# Engineering an antibody Fv against a Nocardia PucR family regulator

The target is a PucR family transcriptional regulator from Nocardia, possibly a single domain of it: MEYTLARSGAARADLAAVLNPLDDQPQLAQTLELYLDTDFNQLATARALYVHRNTVTYRLSRIHELTGFDPASTAGAVQLAAARMARRIHSGHFTG

The starting Fv, numbered sequentially along each chain: VH: DVHLQESGPGLVKPSQSLSLTCYVTGYSITSLAALTWIRQFPGNKLEWMGYIEDDGSTYYNPSLKNRISITRDTSKNQFFLKLNSVTAEDTASYYCAARDGGPPPGMAYWGQGTTLTVSS VL: QIVLTQSPAIMSASPGEKVTLTCSASSTVSKYALYWYQQKPGSSPKLWIYSASNLASGVPARFSGSGSGTSYSLTISSLEAEDGASYFCHQSSINSFTFGGGTKLEIK

The two are predicted to dock like this:
Amino acid sequence: MEYTLARSGAARADLAAVLNPLDDQPQLAQTLELYLDTDFNQLATARALYVHRNTVTYRLSRIHELTGFDPASTAGAVQLAAARMARRIHSGHFTG
Amino acid sequence: DVHLQESGPGLVKPSQSLSLTCYVTGYSITSLAALTWIRQFPGNKLEWMGYIEDDGSTYYNPSLKNRISITRDTSKNQFFLKLNSVTAEDTASYYCAARDGGPPPGMAYWGQGTTLTVSS
Amino acid sequence: QIVLTQSPAIMSASPGEKVTLTCSASSTVSKYALYWYQQKPGSSPKLWIYSASNLASGVPARFSGSGSGTSYSLTISSLEAEDGASYFCHQSSINSFTFGGGTKLEIK
């Protein structure tokens, strides 16, 4: 029921909503943004943030729990990247 | 409280190597992140030099990678910078810096800096 | 190598004025790995702003940061005499981490 009702919006709205659980989690959101920007590189993400690599591993695990997509898997990372793109389009920057 | 302090020879002749030590107190270097060296030239320009991670792996500024070595000794709670084949252009104040691995990112802890002059 | 450009190198302003310092990147950097450091003469740099807009501990509320992509700024809403310092931007989102050349803010 919950999953079916969540699909009552457009497919783009469903995809953008994947990241909604991170709205009140700014450190997880920042970690995901850098992780996606570094082509799914946990070590590069830790270097960019000046944190232990274990902190990044922990935060990616939390993102998995909250969104349902595993950033450490190729499929999950691609879904989260698509969700980020959908969210940027959905949040209202219209160019044309 | 984490405290970092640089120590070095103050003066080095051209073509020699400089060696600096960062003494760390108040925290184990195995629990700090990004054990980093930064230098500041006359004229205040800052240059990130490189760092060593908690697993011993290193990441260096490409402009220095043929001359730089960063190492650590966890039993002494110290980490080190070696820069080979120095010239007058390496005259600078040298800082060590680190992060405690906690939630706010960035280099939160800095030493006071030590000036190193390369002169004949 | 990402070049961070801060102009002018020296800026003067009076107490009470609004001051904006800029940092331009030669290509896009992540705002989450964009930092500002404050350095007073004779002292080491201090982390001032992280993730482009978050104030480090102890930084007065008159400071703010903003920006994304290639354009970032640090603003002081009402300058105080103690704000005279050099301010450096720093990026760590792309290989070979870099600092801007700094802006020295002088109090008239």

All structures and changes in binding described here are computed predictions, and none is a laboratory measurement.

## The CDR3 loops and their neighbours

The first candidate carries heavy Pro103Ser, in CDR-H3, and as a result its predicted affinity decreases. The proline rests against target Gln27 while its backbone hydrogen-bonds to target Arg59. With serine, no reliable bound arrangement emerges. Proline restricts backbone rotation, so it may hold the loop in a shape that serves both contacts. The starting design remains the incumbent, the best design so far and the parent of the next candidate.

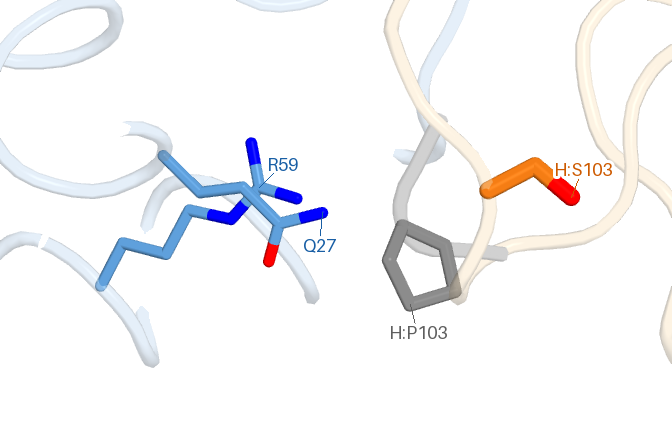
Heavy Pro103Ser, with the old side chain in gray, the new one in orange, and target Gln27 and Arg59 in blue. Dashes in these pictures mark polar contacts in a single prediction; a bond that most other predictions lack is treated as absent in the text.

Under the paired changes heavy Tyr59Phe and light Ser92Thr, modelled binding to the target is better. In CDR-H2, phenylalanine lies against target Arg47 as tyrosine does. In CDR-L3, threonine keeps serine's hydrogen bond to the backbone of target Ala48 and its packing with target Ala48 and Tyr50. Slightly more hydrophobic side chains may suit these sites, but the contacts are the same and neither change can be credited alone. Both enter the incumbent.

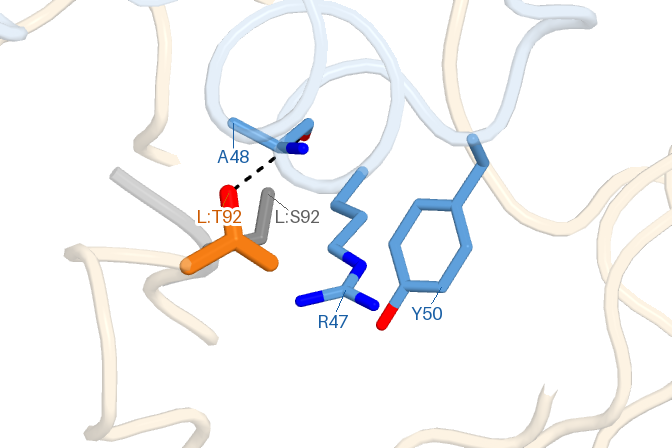
Light Ser92Thr beside target Arg47, Ala48 and Tyr50.

For heavy Pro105Thr combined with the reversion light Thr92Ser, the verdict is likely much worse binding. In the incumbent, heavy Pro105 meets target Leu49 and light Thr92 engages target Ala48 and Tyr50, whereas the candidate cannot be placed with confidence. Because the starting design accommodates light Ser92, suspicion falls on the loss of the CDR-H3 proline, although its effect is not isolated. Neither change is kept.

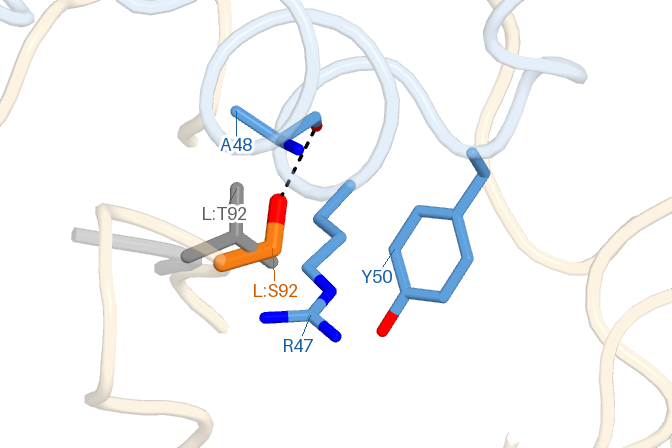
Light Thr92Ser with target Arg47, Ala48 and Tyr50.

Light Ser51Asn, in CDR-L2, is a probable impairment. Serine hydrogen-bonds to target Gln30, which the longer asparagine only grazes. The backbone hydrogen bond between heavy Gly106 and target Leu49 also disappears, suggesting that a poor local fit can disturb the seating of the other chain. The incumbent stands.

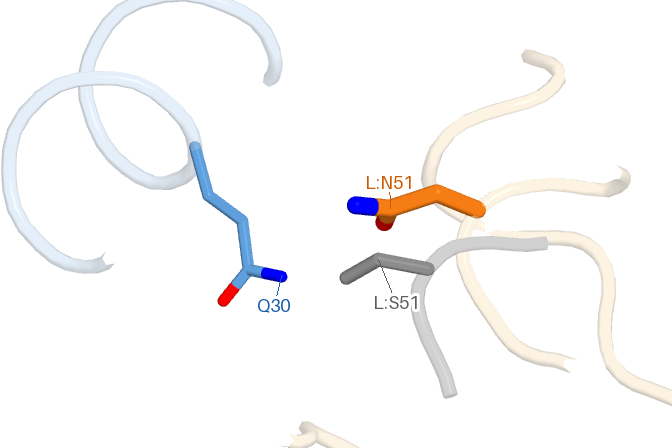
Light Ser51Asn next to target Gln30.

Against the target, the heavy Arg99Lys form is predicted to perform better than the incumbent. Both side chains, at the base of CDR-H3, pack against target Tyr50, so the contacts do not explain the gain. Lysine keeps the positive charge and ends in a smaller group, which may fit more easily among the residues surrounding that ring. The change is carried forward.

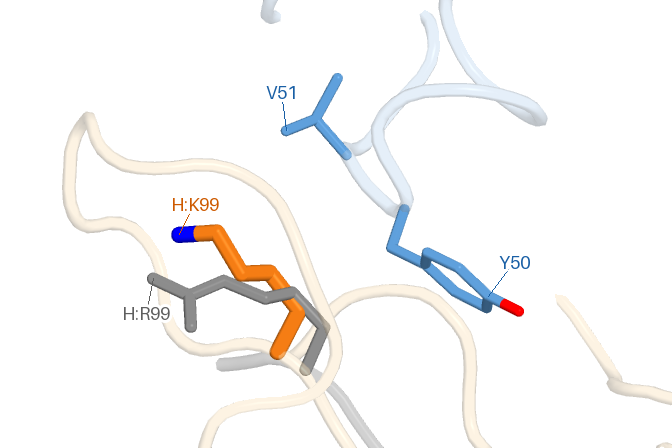
Heavy Arg99Lys with target Tyr50 and Val51.

The computed outcome of heavy Ala33His together with heavy Lys99Trp is a loss of binding. In CDR-H1, histidine touches target His52 as well as Val51, the alanine's partner, while tryptophan maintains the contact with target Tyr50. Light Asn95 also gains a hydrogen bond to target Arg47. However, heavy Ala34 leaves target Tyr50, heavy Tyr51 leaves target Arg47, and heavy Gly106 loses its bond to target Leu49. The added bulk appears to displace neighbouring residues, and the pair is discarded.

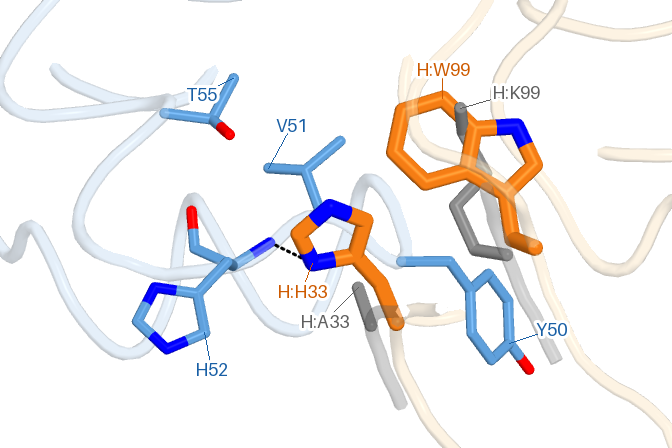
Heavy Ala33His and Lys99Trp with target Tyr50, Val51, His52 and Thr55.

## The CDR1 and CDR2 loops

As a result of light Ser30His and light Tyr32Met, both in CDR-L1, predicted affinity decreases sharply. Histidine retains serine's hydrogen bond and packing with target Asp37 and also reaches target Leu34. Methionine covers target Gln30, Glu33 and Leu34, just as tyrosine does. The contacts therefore offer no clear cause. Crowding at light position 30 is one possibility, and trading a rigid ring for a flexible chain at light position 32 is another. Both changes are dropped.

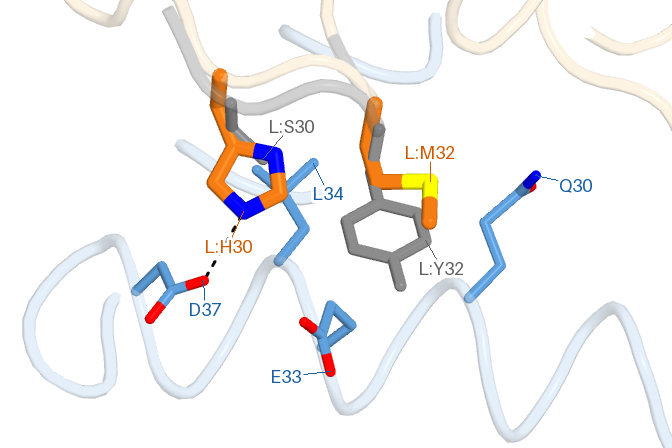
Light Ser30His and Tyr32Met facing target Gln30, Glu33, Leu34 and Asp37.

Under light Ser30Trp alone, binding is expected to be far worse. Tryptophan spreads over target Leu34, Asp37 and Thr38 but gives up the hydrogen bond to Asp37, and light Ile94 comes away from target Ala44. A broad ring seems a poor substitute for a small, well-placed hydroxyl beside this carboxylate. Serine stays.

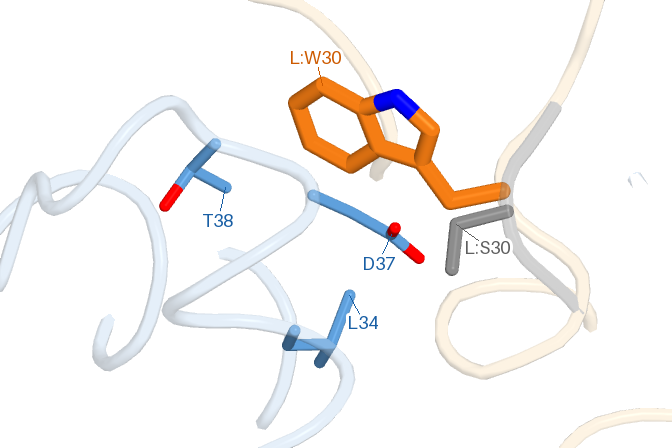
Light Ser30Trp with target Leu34, Asp37 and Thr38.

In short, heavy Glu53Trp likely means much worse binding. This CDR-H2 glutamate has no consistent partner on the target, whereas tryptophan reaches target Leu43, Ala46, Arg47 and Arg53, and the backbone of heavy Ser31 gains a hydrogen bond to target His52. Meanwhile, heavy Ala34 separates from target Tyr50 and light Ile94 from target Ala44. The ring may win its contacts by shifting the whole Fv, and removing a negative charge near two target arginines may add to the cost. The incumbent is retained.

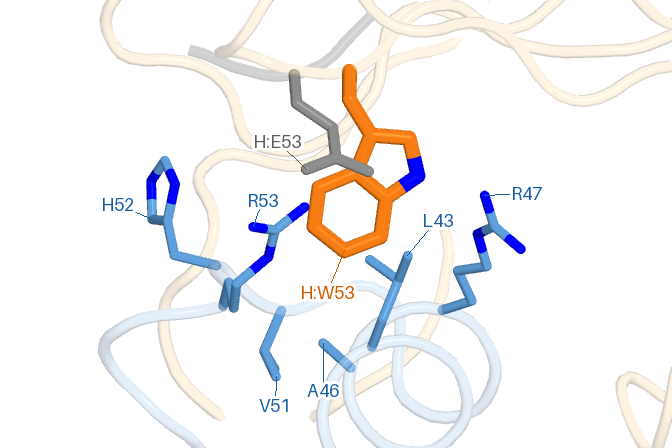
Heavy Glu53Trp among target Leu43, Ala46, Arg47 and Arg53.

Heavy Ala34Asn with light Ser51Lys is a probable impairment, and a large one. In the incumbent, heavy Ala34 sits against target Tyr50, and light Ser51 now only brushes target Gln30. The candidate yields no dependable complex. Each change puts a larger polar group in place of a small side chain, so either could be responsible, and neither is adopted.

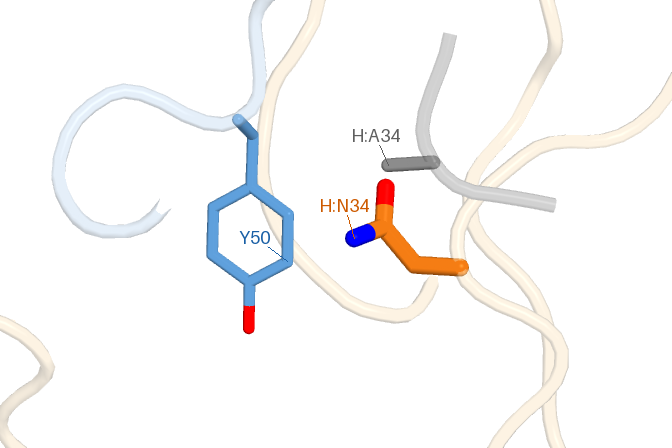
Heavy Ala34Asn beside target Tyr50.

The light Ser51Pro form performs better than the incumbent in the predictions. Serine's marginal contact with target Gln30 gives way to a backbone hydrogen bond. Proline may fix CDR-L2 in a conformation that presents its main chain to the glutamine, something the longer, more flexible asparagine and lysine would not enforce. This candidate becomes the incumbent.

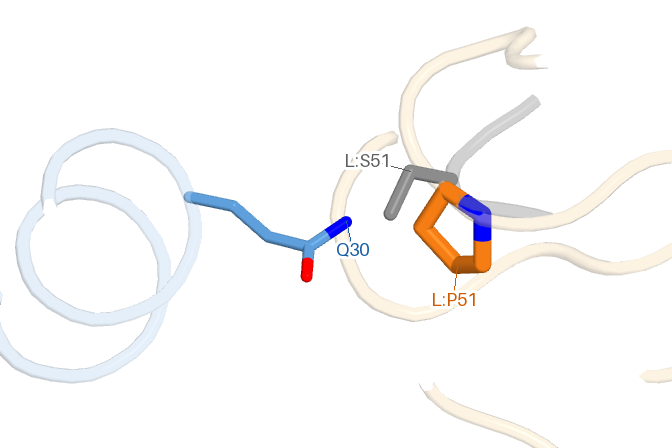
Light Ser51Pro next to target Gln30.

## The pocket for target Tyr50 and the surrounding contacts

The predicted outcome of light His90Lys is a large loss of binding. This CDR-L3 histidine hydrogen-bonds to target Tyr50, and with lysine the placement of the Fv becomes uncertain. A rigid imidazole can donate or accept a hydrogen bond in a defined direction. Charged lysine can only donate, and it is probably costly to bury here. Histidine is kept.

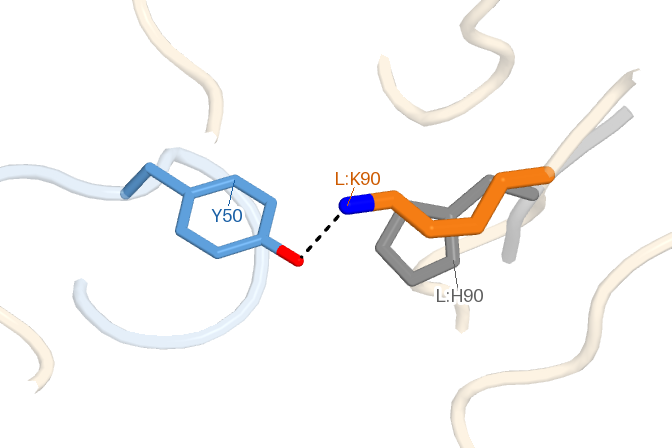
Light His90Lys with target Tyr50.

With light Tyr32Phe, computed affinity holds. Phenylalanine still lies against target Glu33 and Leu34, although tyrosine's contact with target Gln30 is gone. The ring thus appears to do most of the work, with little owed to the hydroxyl. Lacking a clear gain, the candidate does not replace the incumbent.

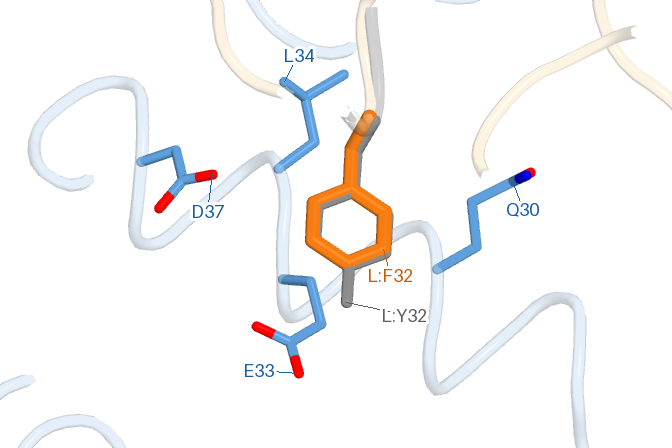
Light Tyr32Phe facing target Gln30, Glu33, Leu34 and Asp37.

Under heavy Asp55Gln, modelled binding is essentially unaffected. This CDR-H2 aspartate forms a salt bridge with target Arg53 in the starting design but scarcely reaches it in the incumbent, and glutamine makes no lasting contact. There is presumably little interaction left to lose. The incumbent keeps its aspartate.

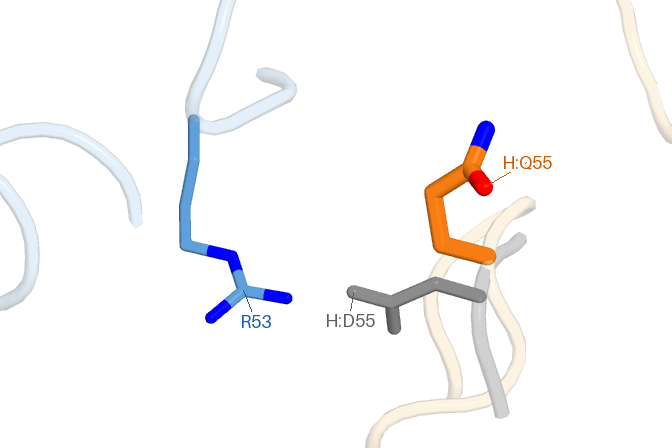
Heavy Asp55Gln and target Arg53.

For heavy Tyr51Glu, also in CDR-H2, the verdict is likely far worse binding. Tyrosine packs against both target Arg47 and Tyr50, while the glutamate form has no well-defined position on the target. Although a carboxylate could in principle pair with the arginine, it cannot supply the broad aromatic surface that these two residues seem to favor. The change is rejected.

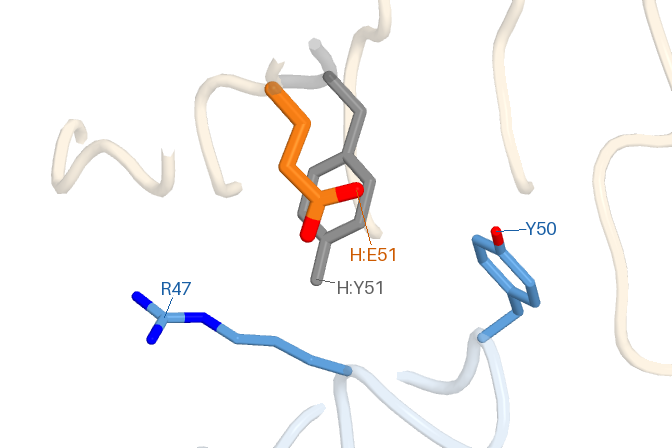
Heavy Tyr51Glu with target Arg47 and Tyr50.

Light Ser30Val probably impairs binding severely. Serine touches and hydrogen-bonds to target Asp37, but valine has no side-chain donor, and no trustworthy complex is obtained. Valine and tryptophan both forfeit the hydroxyl, while histidine keeps a hydrogen bond yet fares badly in its paired candidate. Together they suggest that this site needs both small size and polarity. Serine again stays.

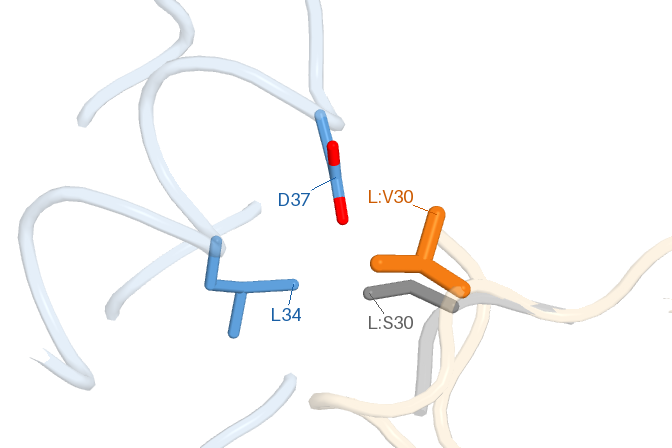
Light Ser30Val, with the variant laid onto the earlier design's pose, beside target Leu34 and Asp37.

Against the target, the light Ile94Leu form is expected to perform worse than the incumbent. Isoleucine, in CDR-L3, rests on target Ala44, whereas leucine only skims target Asp37 and Thr38. The two are isomers of similar hydrophobicity, so the position of the branch probably decides the fit. Isoleucine is retained.

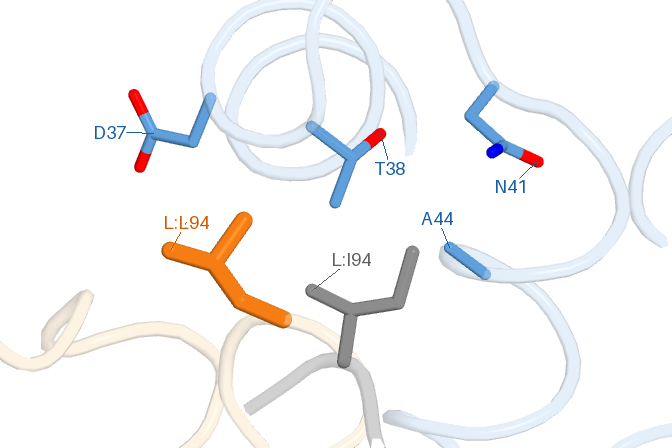
Light Ile94Leu with target Asp37, Thr38, Asn41 and Ala44.

The modelled outcome of heavy Gly106Glu is a large loss of binding. Glycine's main-chain hydrogen bond to the backbone of target Leu49 is replaced by glancing contacts with target Gln27 and Gln30. Heavy Pro103 loses target Gln27 and Arg59, and heavy Pro105 loses target Leu49. New packing of heavy Pro104 against target Gln27 and a salt bridge from heavy Glu53 to target Arg47 do not compensate. CDR-H3 seems to need glycine's small size or backbone freedom to lie in place, and the incumbent stands.

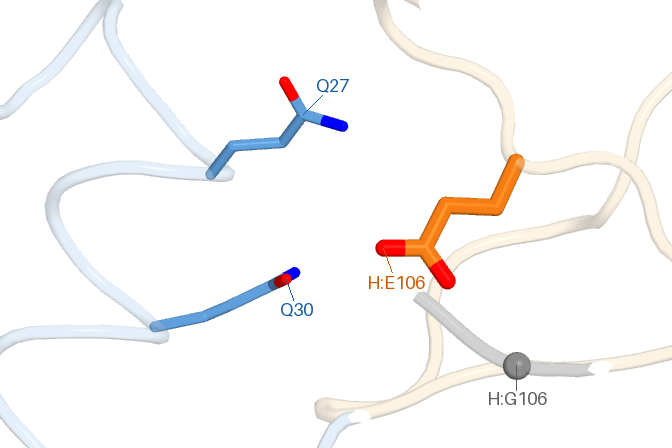
Heavy Gly106Glu, with the old binder laid onto the new pose, near target Gln27 and Gln30.

## The interface as a whole

The best design carries heavy Tyr59Phe and Arg99Lys with light Ser51Pro and Ser92Thr. It is predicted to bind far better than the starting Fv, and its interface is modelled with confidence.

Its sequence is: VH: DVHLQESGPGLVKPSQSLSLTCYVTGYSITSLAALTWIRQFPGNKLEWMGYIEDDGSTFYNPSLKNRISITRDTSKNQFFLKLNSVTAEDTASYYCAAKDGGPPPGMAYWGQGTTLTVSS VL: QIVLTQSPAIMSASPGEKVTLTCSASSTVSKYALYWYQQKPGSSPKLWIYPASNLASGVPARFSGSGSGTSYSLTISSLEAEDGASYFCHQTSINSFTFGGGTKLEIK

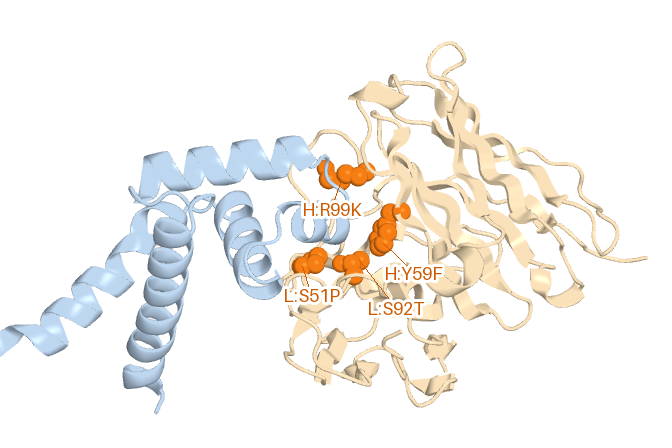
The final complex, with the target in pale blue, the binder in pale orange, and side chains that differ from the start as orange spheres.

The predictions favor a binder that closely encloses target Tyr50. Heavy Trp48, in the framework, and light His90 hydrogen-bond to it, while heavy Ala34, Tyr51, Lys99 and Met107 and light Tyr35, Thr92 and Phe97 pack around it. Lysine is preferred to arginine at heavy position 99, and histidine to lysine at light position 90. Nearby, target Arg47 is met by the aromatic rings of heavy Tyr51, heavy Phe59 and light Phe97, and the backbone of target Ala48 by hydrogen bonds from light Tyr35 and Thr92.

Around this centre, the predictions favor well-defined loop shapes: prolines at heavy positions 103 and 105, glycine at heavy 106 against the backbone of target Leu49, and proline at light 51 beside target Gln30. They also favor a small hydroxyl side chain at light 30 for target Asp37, an aromatic ring at light 32 over target Glu33 and Leu34, and isoleucine at light 94 for target Ala44. The hydroxyl of light Tyr32 and the charge of heavy Asp55 appear dispensable.

The predictions disfavor charged replacements for heavy Tyr51, heavy Gly106 and light His90, and bulky ones at light 30, at heavy 53, or at heavy 33 and 99 together. On this target, large side chains that gain contacts of their own tend to cost established ones elsewhere.